Nanobody variants against a RelE/ParE family toxin

The target is a RelE/ParE family toxin from a type II toxin-antitoxin system of Bacillota, possibly a single domain of the protein. Its site combines a largely hydrophobic helical face, which also carries a glutamate, with a neighboring β-strand.

Target sequence: MQTPENASGQLDRLEACIMDLAHMPKRYRQYELEPWKSRGLRVAPVDNYLVLYIPDDDTQVVTIIRVMYGGRDVDTQLNRFTKTK

Starting nanobody: QVQLQESGGGLVQAGGSLRLSCTTSGRTSSLRVLSWFRQAPGEEREFVGAISWGGGIVYYADSVKGRFTISRDNAKNTFYLQMNSLKTEDTAVYYCAAGTSFVYQEIPEDMKYWGQGTQVTVSS

A model of the two together, with the target as the first chain:
Amino acid sequence: MQTPENASGQLDRLEACIMDLAHMPKRYRQYELEPWKSRGLRVAPVDNYLVLYIPDDDTQVVTIIRVMYGGRDVDTQLNRFTKTK
Amino acid sequence: QVQLQESGGGLVQAGGSLRLSCTTSGRTSSLRVLSWFRQAPGEEREFVGAISWGGGIVYYADSVKGRFTISRDNAKNTFYLQMNSLKTEDTAVYYCAAGTSFVYQEIPEDMKYWGQGTQVTVSS
């Protein structure tokens, strides 16, 4: 089994970001297009990944919507969640 | 060194609701995630959703979003899977599993501890 430190380091940073989201949930940019903007969707970049999430201040729970590679597909991925409205 | 025990399974009609519990015991300090999986006969184990061990972060499979909610009782060593608007396709044995990485919450092979499973049967 190969254990390259660079791959482990990138995954460690991704996990650290995700686990820290509940601590300061509004530190990352809000997505600018509706209906996701009004729902509070935020985008946290981590290396080559984007973490899309919605914090709920009332319950202090953060819902991860997607962990995705790269940025070009964000609008397409989110449109799949809104296709019936 | 860690034990997980599911409960709350049973028979329910389509459109109904059921709440599963996962009680944890033992040395949990290294655990980062509690995931729910399910397995129908002849099928591979399927990820349902996950919650961070502290309870603040959740993630759901697309097939259950909006119908299922995962939570933790802050005063107890118990996690819950609330299942609403149940469909016959939700029929399966449901497992809770605990792992050390939230990034791998969807991969059964990365889970360190497993419960024994509880049967959920949804009738039409």

All structures and outcomes here are computed predictions rather than measurements, and real binding may differ. Each mutant is compared with the parent sequence, the best design up to that point, and its edits are dropped unless stated otherwise. Numbering is sequential along each chain, not by an antibody scheme, and residues belong to the nanobody unless identified as the target's.

1. The edits p.Arg32Ser (CDR1), p.Ser52Asn (CDR2) and p.Ile107Tyr (CDR3) leave predicted stability about unchanged. Asn52 rests against target Met19 as serine does, and position 107 makes no steady contact in either form. Arg32 only grazes target Glu15 and Met19, and Ser32 still grazes the former.

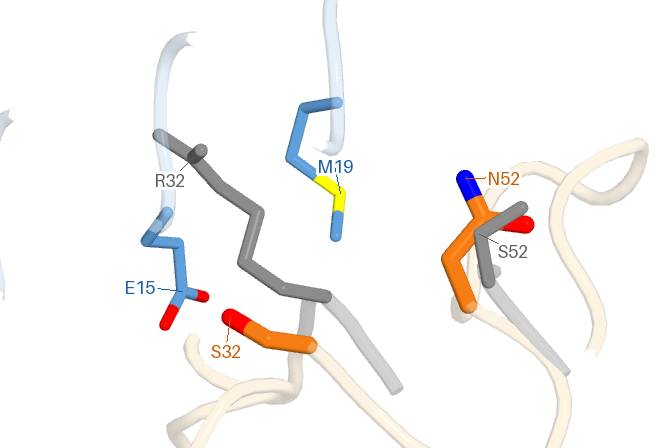
The edits p.Ser52Asn and p.Arg32Ser, with old side chains gray, new ones orange, and target Glu15 and Met19 blue. Throughout, dashed lines are the polar contacts of just the one model drawn; some don't hold up in repeat predictions, and the text doesn't count them.

2. Combining p.Thr100Ser and p.Phe102Arg in CDR3 gives a large predicted loss. Phe102 lies against target Glu15, Ile18 and Met19, whereas the mutant cannot be placed reliably. A charged side chain probably suits this greasy patch poorly, although the edit at the peripheral Thr100 may contribute.

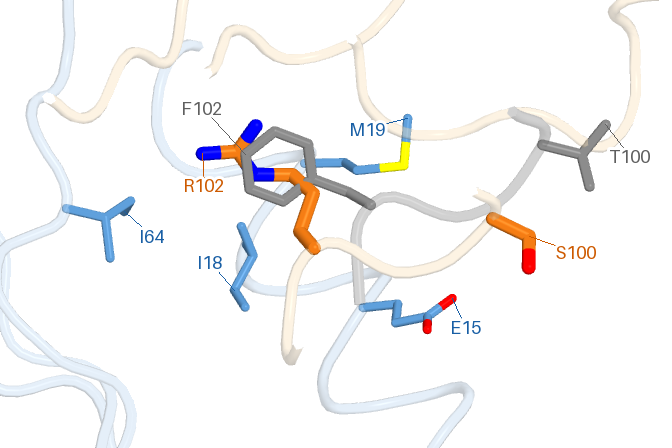
The edits p.Phe102Arg and p.Thr100Ser with target Glu15, Ile18, Met19 and Ile64.

3. With p.Tyr59Val (CDR2) and p.Tyr104Ile (CDR3), the nanobody greatly underperforms in silico. In the parent sequence, Tyr59 meets target Ile64 and Tyr104 meets target Leu11. A shorter, branched replacement may fit less well, but no dependable binding mode emerges to show which edit matters.

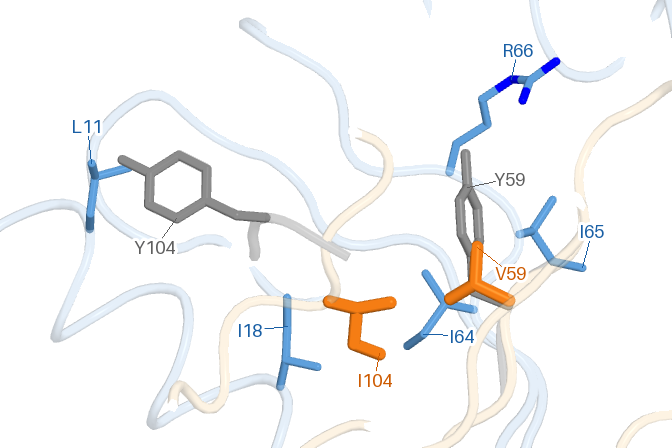
The edits p.Tyr104Ile and p.Tyr59Val, overlaid on the parent pose, near target Leu11 and Ile64.

4. The pair p.Arg32Leu and p.Ser101Thr is far inferior by the score. Ser101 in CDR3 hydrogen-bonds to target Glu15, which Arg32 also brushes. Threonine keeps the hydroxyl but adds a branch, and leucine removes a positive charge. Either could disturb this corner, though the mutant's placement is uncertain.

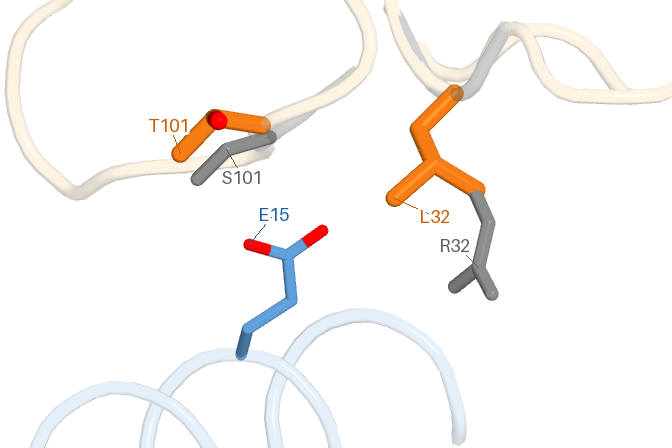
The edits p.Arg32Leu and p.Ser101Thr, overlaid on the parent pose, beside target Glu15.

5. In CDR2, p.Ser52Trp with p.Ile57Val is predicted to destabilize the complex severely. Ser52 and Ile57 both touch target Met19, with Ile57 also reaching target Ile18 and Ile64. The mutant has no trustworthy pose, plausibly because tryptophan overfills a space suited to serine.

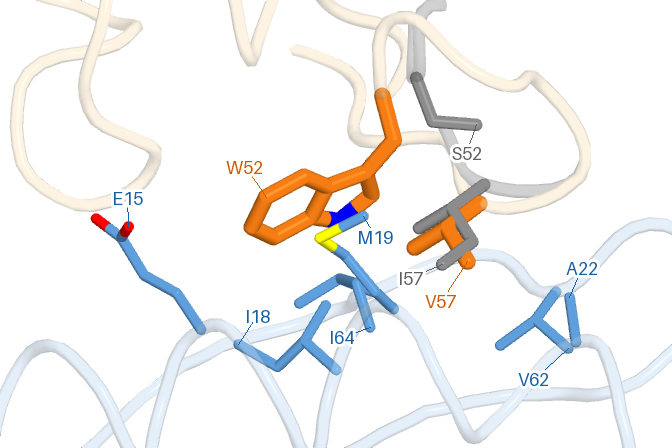
The edits p.Ile57Val and p.Ser52Trp with target Ile18, Met19 and Ile64.

6. The CDR2 edits p.Gly56Leu and p.Val58Tyr produce a predicted loss. The parent backbone pairs with the target strand, Gly56 bonding to target Val62 and Val58 to target Val62 and Ile64. Valine's side chain sits over target Val61 and Thr63, where tyrosine may be too bulky, but the mutant's contacts are unresolved.

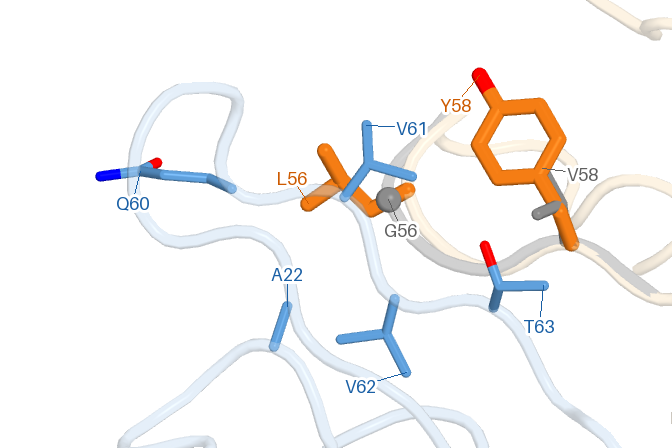
The edits p.Val58Tyr and p.Gly56Leu with target Ala22 and Gln60 through Thr63.

7. A mutant carrying p.Tyr59Phe and p.Ser101Glu underperforms in silico and docks without confidence. Phenylalanine retains the ring that meets target Ile64 but lacks the hydroxyl. Glutamate replaces a hydrogen-bond partner of target Glu15 with a like charge, making repulsion a reasonable suspicion.

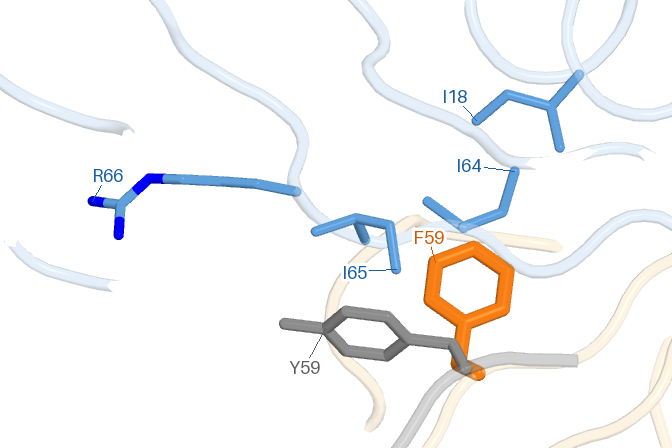
The edit p.Tyr59Phe with target Ile18, Ile64, Ile65 and Arg66.

8. Together, p.Val58Phe and p.Val103His are far inferior by the score. Val58 covers the target strand, while Val103 in CDR3 nestles against target Leu14 and Glu15. Rings may fit these spots less well than compact valines, although there is no reliable mutant complex to confirm it.

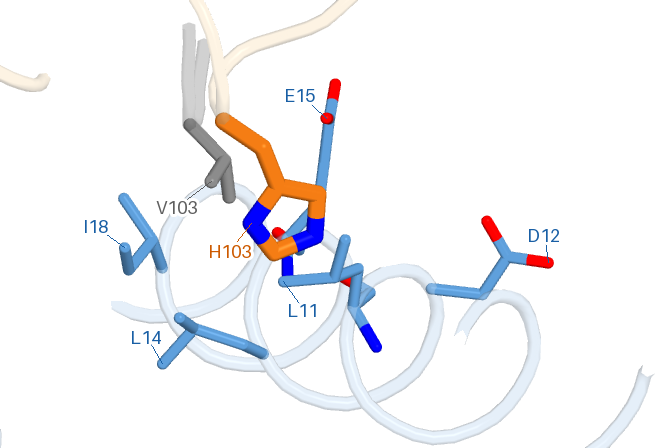
The edit p.Val103His, overlaid on the parent pose, near target Leu11, Leu14 and Glu15.

9. Combining p.Ile57Val and p.Lys112Leu gives a large predicted gain. Val57 keeps target Ile18 and Ile64 but releases target Met19, against which Arg32 now settles, and Val103 gains a backbone hydrogen bond to target Glu15. Position 112 in CDR3 has no steady contact before or after, so the contacts do not reveal which edit is responsible. Both enter the parent sequence.

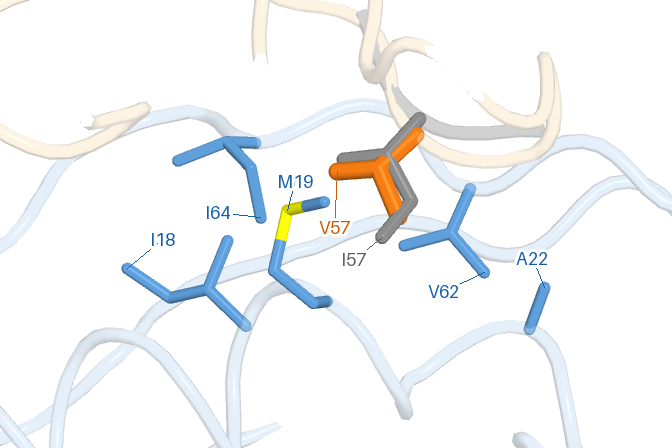
The edit p.Ile57Val with target Ile18, Met19 and Ile64.

10. The pair p.Arg32Leu and p.Tyr59Ile is predicted to destabilize the complex. Leu32 preserves contact with target Met19, and Ile59 with target Ile64. However, Tyr59 hydrogen-bonds to target Arg66 in the current parent sequence, and losing that bond may account for part of the decline.

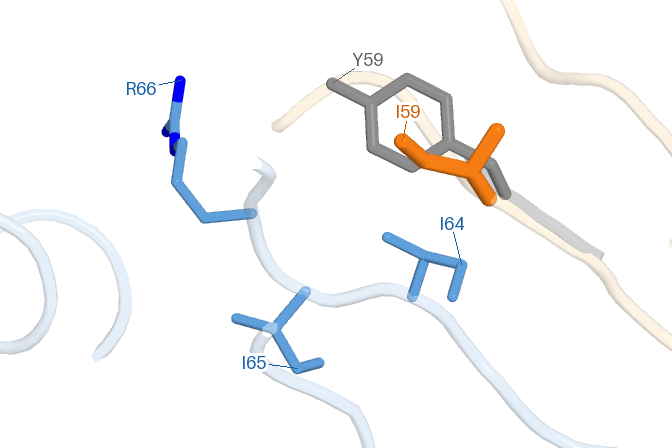
The edit p.Tyr59Ile with target Ile64, Ile65 and Arg66.

11. With p.Phe102Leu and p.Val103Thr, the nanobody underperforms by a wide margin in silico. Leu102 still covers target Ile18 and Met19. Thr103 keeps target Leu14 but loses valine's packing and backbone hydrogen bond with target Glu15, and Ser52 leaves target Met19. Removing the ring or adding polarity may unseat the loop.

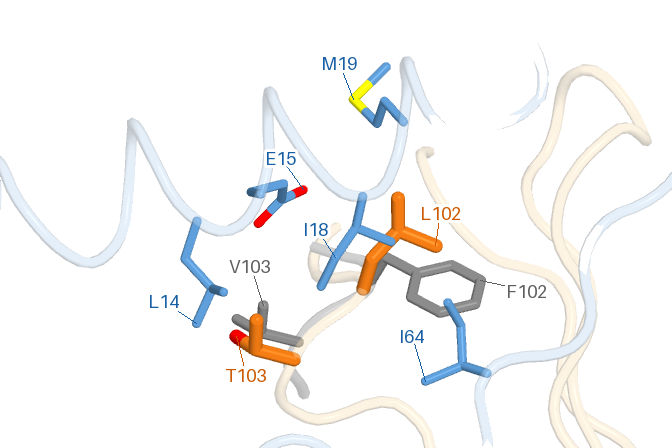
The edits p.Phe102Leu and p.Val103Thr with target Leu14, Glu15, Ile18 and Met19.

12. A mutant carrying p.Gly56Trp and p.Tyr104Lys outperforms in silico and becomes the parent sequence. Trp56 retains the backbone bond to target Val62 and lays its side chain on target Ala22 and Gln60. Lys104 gives up a faint contact with target Leu11, and Val57 loses target Ile18. The added tryptophan surface is a likely benefit, though it is not tested alone.

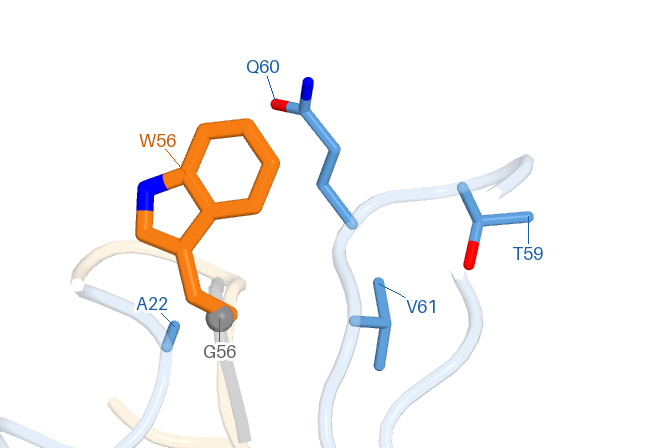
The edit p.Gly56Trp with target Ala22, Thr59, Gln60 and Val61.

13. The edits p.Ser52Asn and p.Phe102Gln bring a large predicted loss. Gln102 keeps phenylalanine's contacts, but Asn52 only skims target Met19, and Trp56 loses target Gln60. Since Asn52 is tolerated in mutant 1, the likelier cause is a polar amide lying against target Ile18 and Met19.

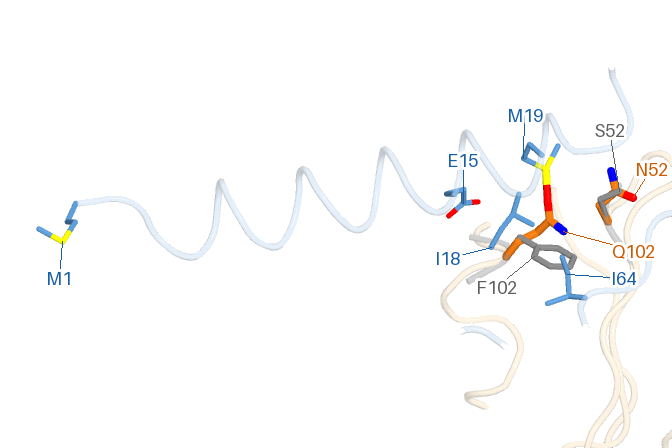
The edits p.Phe102Gln and p.Ser52Asn with target Glu15, Ile18 and Met19.

14. Introducing p.Val58Gln and p.Phe102Lys is predicted to destabilize the complex greatly, and no credible arrangement remains. Val58 on the target strand and Phe102 on the target helix both give way to flexible, polar side chains, which may weaken both halves of the interface at once.

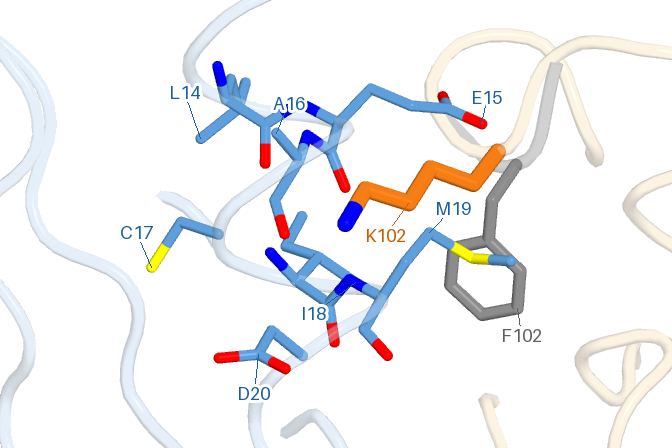
The edit p.Phe102Lys, overlaid on the parent pose, along target Leu14 through Asp20.

15. Together, p.Val58Leu and p.Val103Tyr are inferior by the score. Leu58 preserves valine's strand contacts, while Tyr103 trades target Leu14 for target Leu11. Although Val57 gains target Val62, target Glu15 loses the parent's salt bridge from Arg32 and hydrogen bond from Ser101, suggesting that added bulk shifts the loops.

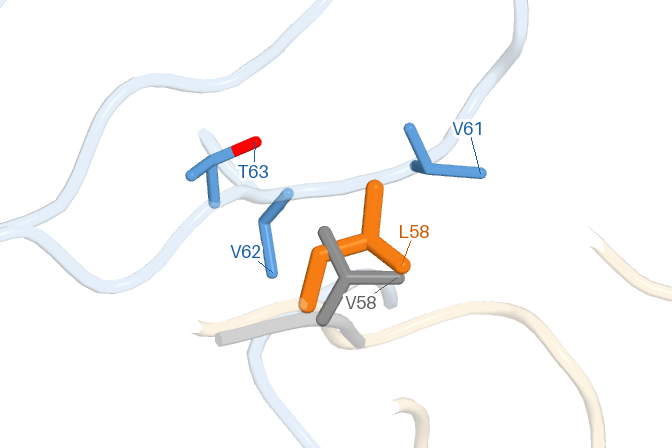
The edit p.Val58Leu with target Val61, Val62 and Thr63.

16. For p.Val57Leu with p.Thr100Asn, the result is a predicted loss. Leu57 adds target Ile18 and Val62 to its contact with target Ile64, and position 100 stays marginal. Meanwhile, Trp56 exchanges target Gln60 for target Met19, which Ser52 loses. Leucine may gain its contacts at its neighbors' expense.

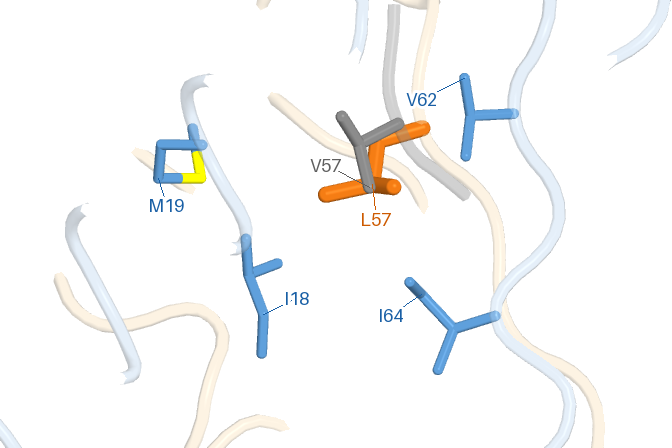
The edit p.Val57Leu with target Ile18, Met19, Val62 and Ile64.

17. The combination of p.Trp56Leu, p.Val57Trp and p.Phe102His greatly underperforms in silico. It shrinks the side chain over target Ala22 and Gln60, enlarges the one on target Ile64, and brings polarity to target Ile18 and Met19. Without a dependable pose, these effects cannot be separated.

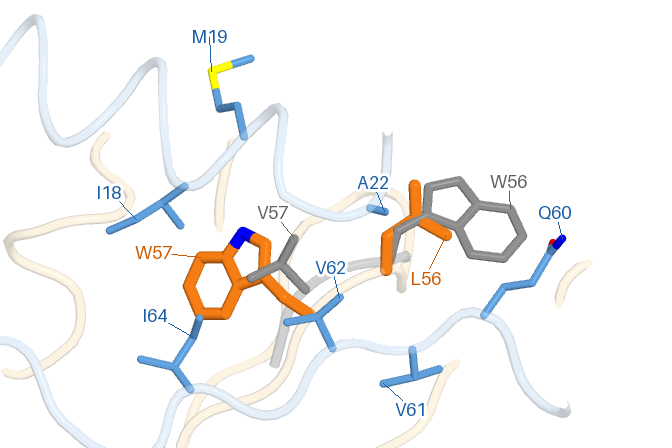
The edits p.Trp56Leu and p.Val57Trp with target Ala22, Gln60 and Ile64.

18. Applying p.Arg32Leu, p.Trp56Phe and p.Glu106Val yields a large predicted loss. Leucine cannot form Arg32's salt bridge to target Glu15, and phenylalanine offers less surface to target Ala22 and Gln60. Glu106 in CDR3 has no steady target contact. The mutant's placement is doubtful, leaving the cause open.

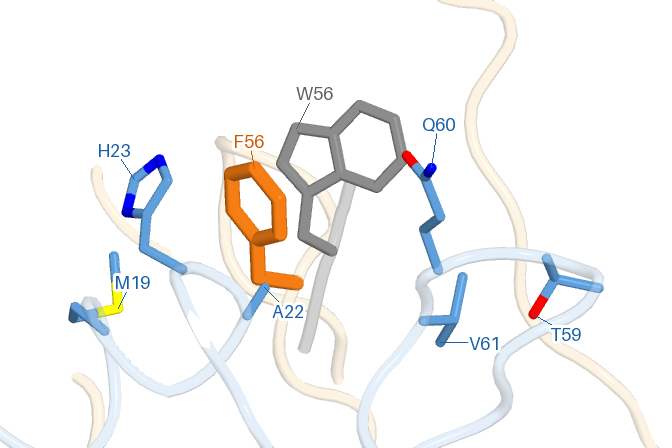
The edit p.Trp56Phe, overlaid on the parent pose, near target Ala22 and Gln60.

19. With p.Val57Ile, p.Ser101His and p.Gln105Ser, the nanobody is superior by the score, and all three edits are kept. The restored Ile57 reaches target Leu21 and Val62 as well as target Ile64. His101 lies against target Glu15 in place of serine's hydrogen bond, Arg32 loses its salt bridge, and position 105 in CDR3 still lacks steady contact. Added packing may outweigh the lost polar bonds.

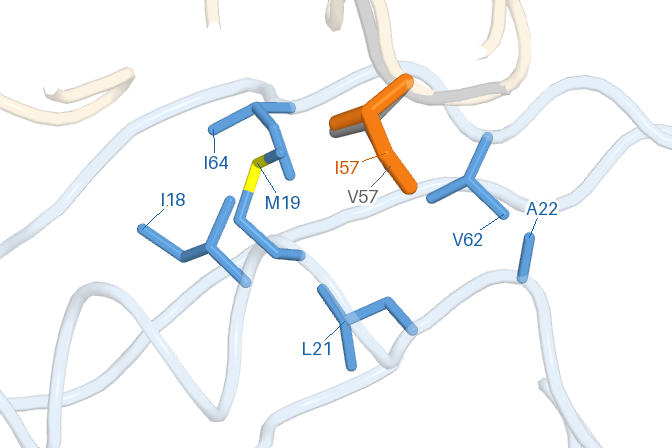
The edit p.Val57Ile with target Leu21, Val62 and Ile64.

Mutant 19 is the best design overall and is far superior to the start by the score, with a confidently predicted interface. It differs from the start by p.Gly56Trp, p.Ser101His, p.Tyr104Lys, p.Gln105Ser and p.Lys112Leu.

Final nanobody: QVQLQESGGGLVQAGGSLRLSCTTSGRTSSLRVLSWFRQAPGEEREFVGAISWGGWIVYYADSVKGRFTISRDNAKNTFYLQMNSLKTEDTAVYYCAAGTHFVKSEIPEDMLYWGQGTQVTVSS

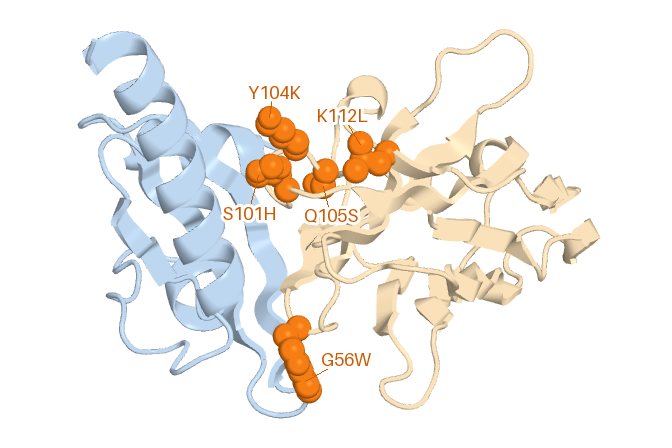
The final complex, with the target pale blue, the nanobody pale orange, and side chains that differ from the start as orange spheres.

The predictions favor a binder that pairs CDR2 with the target strand and lays CDR3 on the helix. Along the strand, positions 56 and 58 supply backbone hydrogen bonds to target Val62 and Ile64. The favored side chains are a broad tryptophan at 56 over target Ala22 and Gln60, a β-branched isoleucine or valine at 57, a compact valine at 58, and tyrosine at 59. Framework Asp62 adds a salt bridge to target Arg66.

On the helix, they favor phenylalanine at 102 over target Ile18 and Met19, valine at 103 against target Leu14 and Glu15, and histidine or serine at 101, with Arg32 and a small residue at 52 beside target Met19. Because every mutant combines edits, these preferences are inferences. The predictions disfavor designs with polar or charged side chains at 102, an acid at 101, tryptophan at 52, leucine at 32, or extra bulk at 58 and 103.